Client: How does a nanobody grip a surface where bulky aromatic side chains lie among acidic residues and exposed backbone? That is the problem at this site on a bacterial SET domain-containing protein-lysine N-methyltransferase.

The target is: MKKYDTNPLAYVGNSPIHGKGLFARKAIPNDTYVGTYEGPATQEDGMHVLWLYNEETDEWEGIDGRNEMRFLNHAGDPNADWWGIELYTIRDVAADEEITFHYGEDWE

The starting nanobody is: EVQLVESGGGLVQPGRSLTLSCAASGFNVRYWIVGWYRQAPGKQRELVAAIDGRIIYYADSVKGRFTISRDNAKNSIYLQMNSLRPEDTALYYCAAMTYFSRRMYWGQGTQVTVSS

Predicted starting complex, target first:
């Protein structure tokens, strides 16, 4: 079962940034849906836990990532960003370019 | 160091408008979840509005009256408060978090008082 092979826009490969990374299968225009962060719900922090606000419970809820989206790496000048649990490009991404986001810290 | 500095609070009459501002430093507001909370005397702090990427949340009590926005160039977050009511009286806090941590960062708060 290669559940990483089902994303039509992205694939998992070895990253020069860190470990594995997520890469574009083909050129992706700006403002394009790439994928959704999927996994079990949690109330505990963890390495791959993405937080979102649950309006029904009035609480923040974590998603413990289990799909290919957990391999996204940080860049200071990223080409993608989150819309809740959905990832969108924020500029044009070339085929085989690594898809990256900003972890949120102004490190360095 | 993450810092959030609110301004724009004050005393206003019911039905008037007020704009709160929050200057952020130590991070880019573009990449964080940012928002406003408020705390009235004797009540728990509650979410007023938040920006999570392109998703904007509002508390039911402020929908249609308040508008949250951000200015990425100025690294600032705003709360436009229209049709103010006495029950909007509270200490208003700018707040921020990353997508990947439950830790919340808070400003010191700015007081809004709506009274005749």
């Amino acid at each position: 079962m290669k559940k990483y092979d089902t994303n039509p826009l992205a694939y998992v490969g070895n990253s020069p940034i860190h470990g594995k990374g997520l890469f574009a299968r083909k050129a992706i225009p700006n403002d394009t849906y790439v994928g959704t962060y999927e996994g079990p719900a949690t109330q505990e922090d963890g390495m791959h836990v993405l937080w979102l606000y649950n309006e029904e419970t009035d609480e923040w809820e974590g998603i413990d990532g289990r799909n290919e989206m957990r391999f996204l790496n940080h860049a200071g000048d990223p080409n993608a960003d989150w819309w809740g649990i959905e990832l969108y490009t924020i500029r044009d991404v070339a085929a085989d370019e690594e898809i990256t986001f900003h972890y949120g810290e102004d490190w360095e | 160091e993450v810092q959030l500095v609110e301004s724009g609070g004050g005393l206003v009459q019911p039905g008037r408008s007020l704009t709160l501002s929050c200057a952020a430093s130590g991070f880019n507001v573009r990449y964080w979840i940012v928002g406003w909370y408020r705390q009235a005397p004797g009540k728990q702090r509650e979410l007023v509005a938040a920006i999570d990427g392109r998703i904007i949340y509002y508390a039911d009590s402020v929908k249609g009256r308040f508008t949250i926005s951000r200015d990425n160039a100025k690294n600032s977050i705003y709360l436009q408060m229209n049709s103010l009511r006495p029950e909007d009286t509270a200490l208003y806090y700018c707040a921020a978090m990353t997508y990947f941590s439950r830790r919340m960062y808070w400003g010191q708060g700015t007081q809004v008082t709506v009274s005749s």

Consultant: It has to cover greasy surfaces while giving buried polar groups partners. All structures and outcomes here are computed, with no experimental check. Numbering runs sequentially along each chain, not by an antibody scheme, and each variant is compared with the baseline, the best design so far.

Client: What does R102→T do to target engagement?

Consultant: Predicted engagement is much weaker. In the binder's CDR3, R102 hydrogen-bonds to the backbone of target Q43, rests against target W51, and bonds through its own backbone to target D45. With threonine, no reliable binding arrangement emerges, plausibly because it lacks arginine's reach.

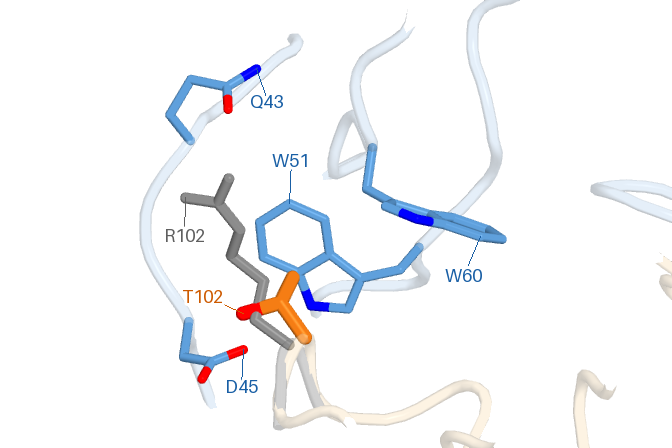
R102→T is overlaid on the baseline pose, with the old side chain gray, the new one orange, and target Q43, D45, W51 and W60 blue. Here and below, any dashes link polar atoms that lie close in one sampled model; the text follows the consensus of the predictions, so the two can differ.

Client: Suppose someone swaps in N28→I and R54→I. Is that an upgrade?

Consultant: No, a large predicted downgrade. Binder N28 only grazes target D106, whereas R54 forms a salt bridge with target D31 and lies against W83. The variant cannot be placed confidently. Losing the charge pair is a likely cause, though the substitutions aren't separated.

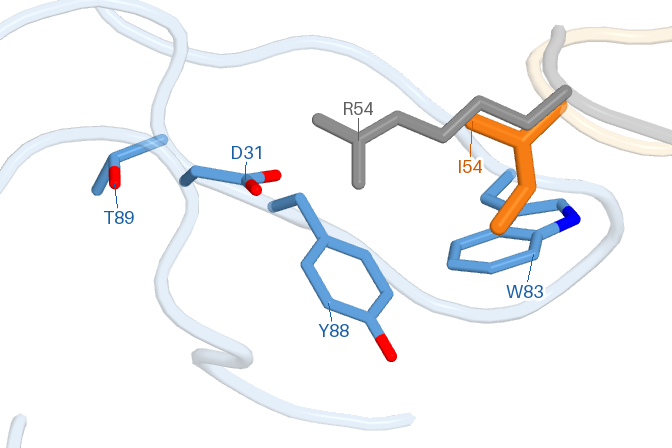
R54→I is overlaid on the baseline pose near target D31 and W83.

Client: Do R30→P and F100→V improve, impair or maintain binding?

Consultant: They are expected to impair it severely, leaving the pose uncertain. Binder F100 nestles among target Y37, V49, L50, W82 and F101, while R30 just brushes the target. Valine may underfill that pocket, and proline may distort CDR1.

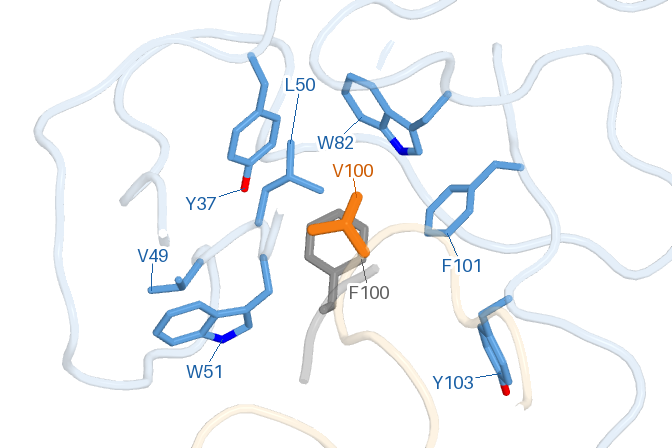
F100→V appears with target Y37, V49, L50, W82 and F101.

Client: Predict the consequence of F27→L with I55→N.

Consultant: Stronger computed engagement, so both enter the baseline. Binder N55 keeps isoleucine's contact with target W83 and adds a hydrogen bond to it. Binder position 27 stays at the fringe, near target D106. This pair alone can't show which substitution matters.

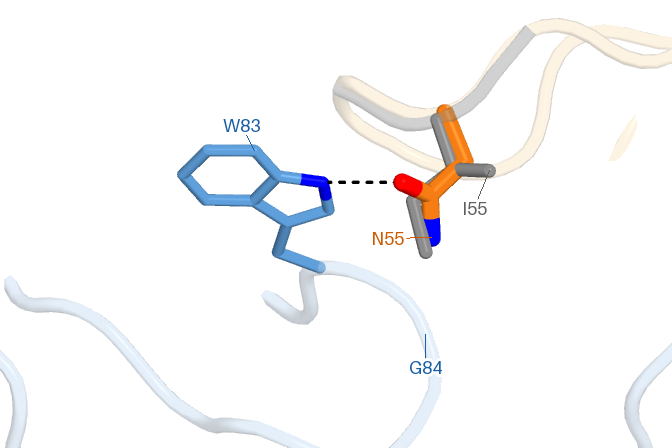
I55→N appears beside target W83 and G84.

Client: Would F100→Y be an upgrade?

Consultant: No, a steep predicted downgrade, with no dependable pose. The binder's F100 pocket, which now includes target Y103, presumably has neither room nor a partner for an added hydroxyl.

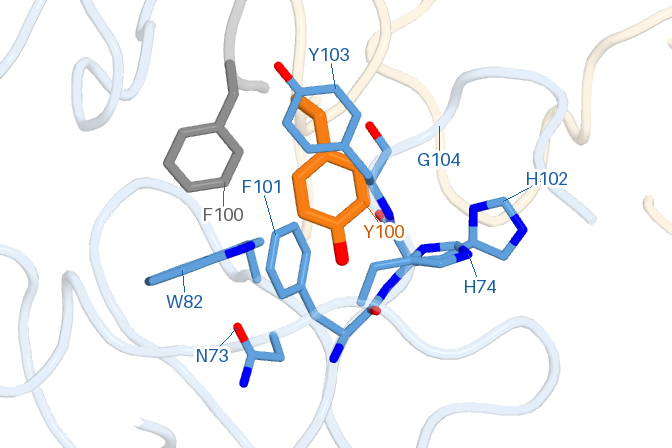
F100→Y is overlaid on the baseline pose near target W82, F101 and Y103.

Client: Estimate the effect of reversing one substitution, N55→I.

Consultant: It maintains predicted binding, and the baseline keeps N55. Isoleucine still leans on target W83 without the hydrogen bond. That bond therefore seems dispensable, pointing to F27→L for the earlier gain, although its sparse contacts don't explain why.

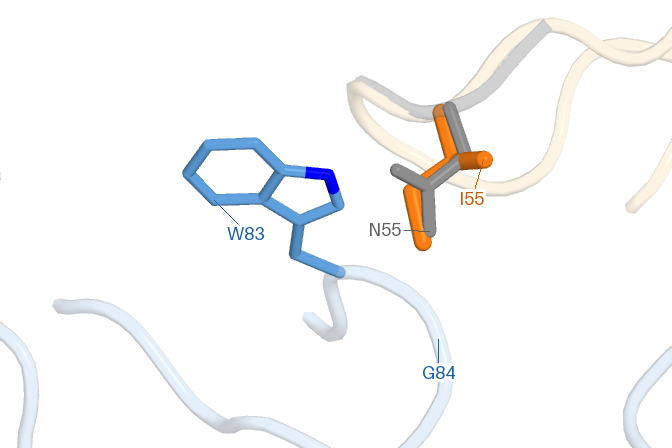
N55→I appears beside target W83 and G84.

Client: What follows from Y99→H?

Consultant: Engagement is predicted to strengthen, and H99 joins the baseline. Both binder residues make a backbone-to-backbone hydrogen bond with target W51 and touch target W82. The smaller ring may fit more comfortably, but the unchanged contacts leave the reason open.

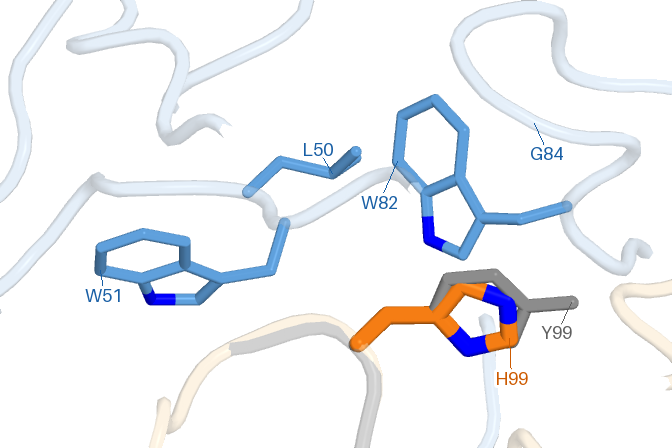
Y99→H appears with target L50, W51, W82 and G84.

Client: Suppose N55→I comes together with Y105→K. An upgrade?

Consultant: Yes, a predicted upgrade, and both carry forward. Binder I55 again gives up the hydrogen bond to target W83 while staying against it. Binder Y105 skims target E105, and lysine makes no lasting contact. Since N55→I alone is neutral in the earlier background, Y105→K probably supplies the gain, perhaps through longer-range attraction to this acidic target.

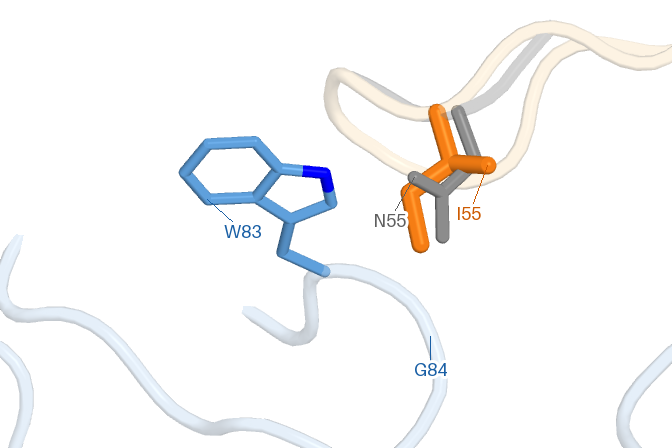
The N55→I part of this pair appears with target W83 and G84.

Client: Does D52→N improve, impair or maintain binding?

Consultant: It is expected to maintain it, so D52 stays. Either binder residue hydrogen-bonds to the backbone of target G84, suggesting that this contact needs no negative charge.

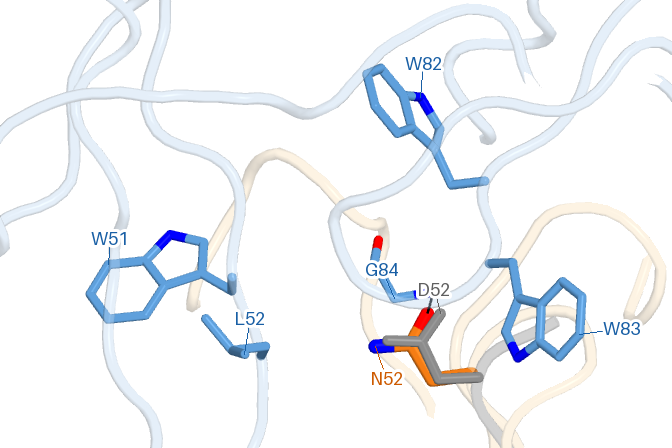
D52→N appears near target W82, W83 and G84.

Client: Predict the consequence of D52→W with Y57→W.

Consultant: Far weaker modelled engagement. Binder W52 trades the bond to target G84 for contact with target Y53 and W60. Binder W57 lies against target Y53 and E55 as tyrosine does, and H99 gains contact with target L50. The extra packing apparently can't offset the lost bond or added bulk, though either substitution could be responsible.

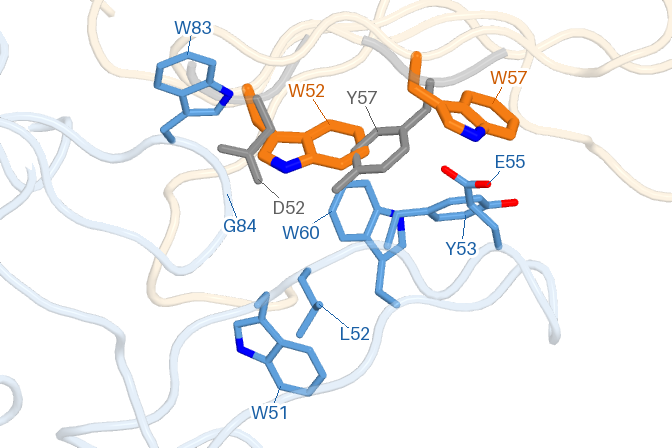
D52→W and Y57→W appear with target Y53, E55, W60 and G84.

Client: Would Y58→L be an upgrade?

Consultant: No, more of a wash in the predictions, and the baseline stands. Either binder side chain only brushes target E55, so little seems to be at stake.

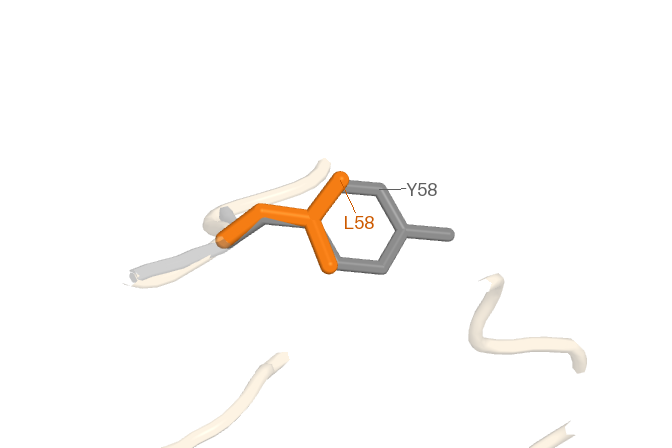
Y58→L appears with no target residue close enough to draw.

Client: How do you estimate Y31→A affects binding?

Consultant: It greatly impairs predicted binding. In CDR1, binder Y31 spans target P78 and H102, but alanine reaches only H102. Binder R102 also loses its backbone bond to target D45. A new salt bridge from binder R30 to target D81 doesn't compensate, suggesting that the ring helps seat the wider interface.

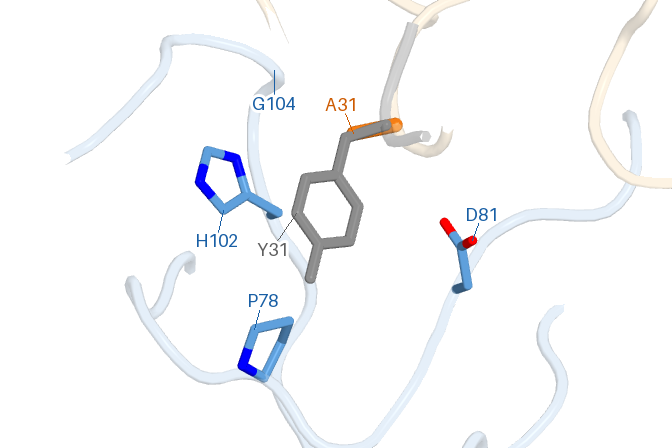
Y31→A appears with target P78, D81, H102 and G104.

Client: What happens to engagement with Y31→L and S101→R?

Consultant: It is computed to fall sharply. Leucine also misses target P78, while binder R101, like serine, makes only glancing contacts. The nanobody shifts, separating its M97 from target W51 and its T98 from target G104, and breaking R102's bond to target D45. This echoes the alanine result, though S101→R may contribute.

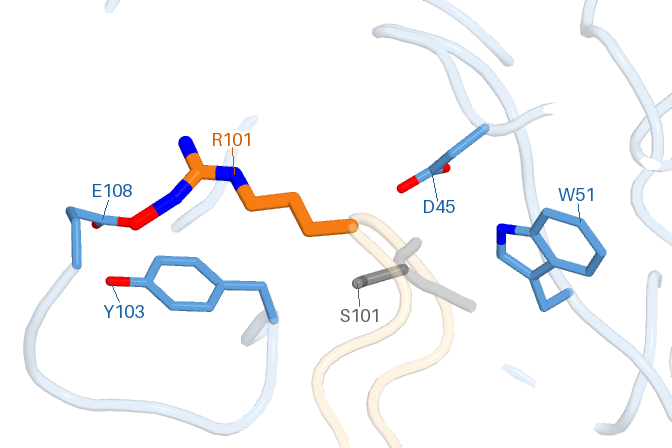
S101→R appears with target D45, W51, Y103 and E108.

Client: Suppose someone swaps in H99→I and R102→V. An upgrade?

Consultant: No, a major predicted downgrade, without a trustworthy pose. In the baseline, both binder residues engage target W51, and R102 also reaches target Q43 and D45. Valine probably falls short as threonine does, but isoleucine's share is unknown.

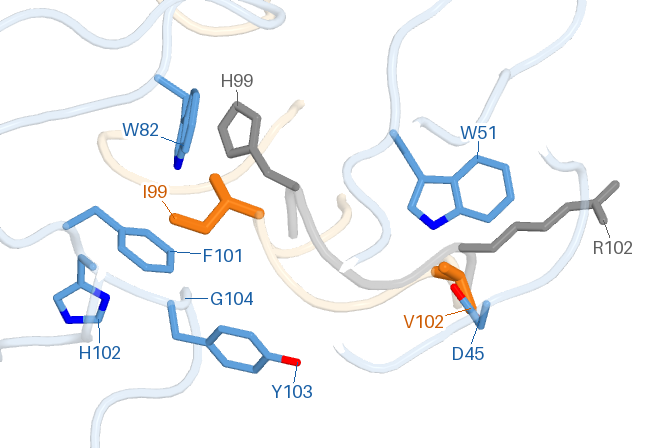
H99→I and R102→V are overlaid on the baseline pose near target D45, W51 and W82.

Client: Does R54→Y improve, impair or maintain binding?

Consultant: It is predicted to impair it badly. Binder Y54 preserves the contact with target W83 but loses the salt bridge to target D31, which suggests that packing alone is insufficient here.

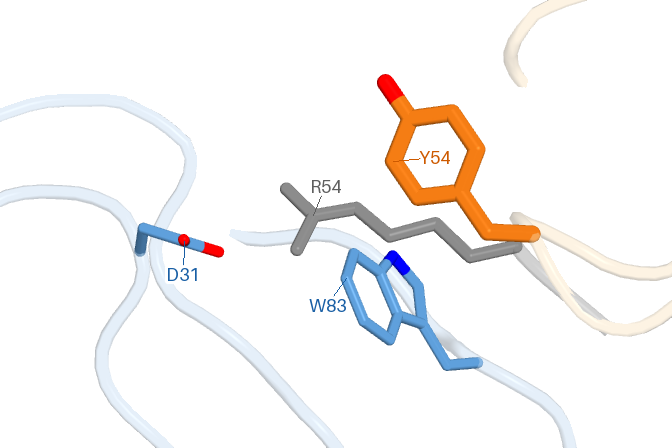
R54→Y appears beside target D31 and W83.

Client: Predict the consequence of D52→R with I56→T.

Consultant: Weaker expected engagement. Binder R52 exchanges the bond to target G84 for a salt bridge with target D81. Binder T56 now grazes target E55, which also gains bonds from binder Y58 and K63. However, binder Y31, R54 and T98 lose their contacts with target P78, D31 and G104, respectively. The new interactions seem worth less than those displaced.

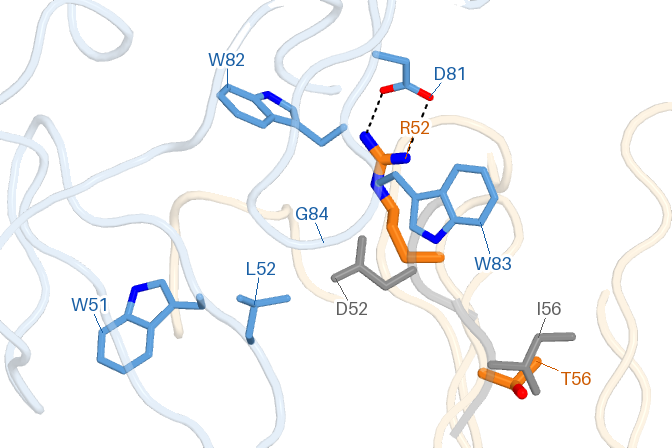
D52→R and I56→T appear with target D81, W83 and G84.

Client: Which design comes out best overall?

Consultant: The one carrying F27→L, Y99→H and Y105→K, with position 55 back at isoleucine. Its predicted binding is far better than the start's, and its interface is modelled confidently.

Its sequence is: EVQLVESGGGLVQPGRSLTLSCAASGLNVRYWIVGWYRQAPGKQRELVAAIDGRIIYYADSVKGRFTISRDNAKNSIYLQMNSLRPEDTALYYCAAMTHFSRRMKWGQGTQVTVSS

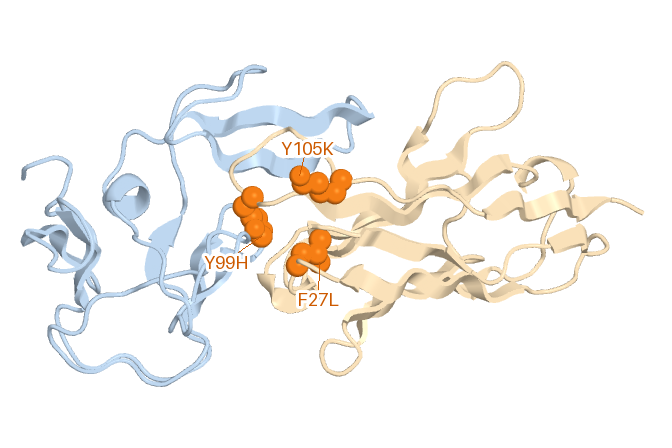
The whole complex shows the target in pale blue and the binder in pale orange, with side chains that differ from the start as orange spheres.

Client: What does this target want from a binder?

Consultant: In CDR3, the predictions favor phenylalanine at 100 for the hydrophobic pocket, arginine at 102 to reach across target W51 to Q43, and histidine over tyrosine at 99. Elsewhere, they favor an aromatic ring at binder 31 against target P78 and H102, arginine at 54 opposite target D31, and a small hydrogen-bonding residue at 52 for the backbone of target G84. Binder I33, Y37, M97 and M104 meet target W60, though no variant probes them.

Binder 55 accepts isoleucine or asparagine, and 58 tyrosine or leucine. At the margins, L27 and K105 appear helpful. The predictions argue against shortening the anchoring side chains, adding a hydroxyl at 100, removing the charge at 54, or gaining new contacts at the expense of established ones.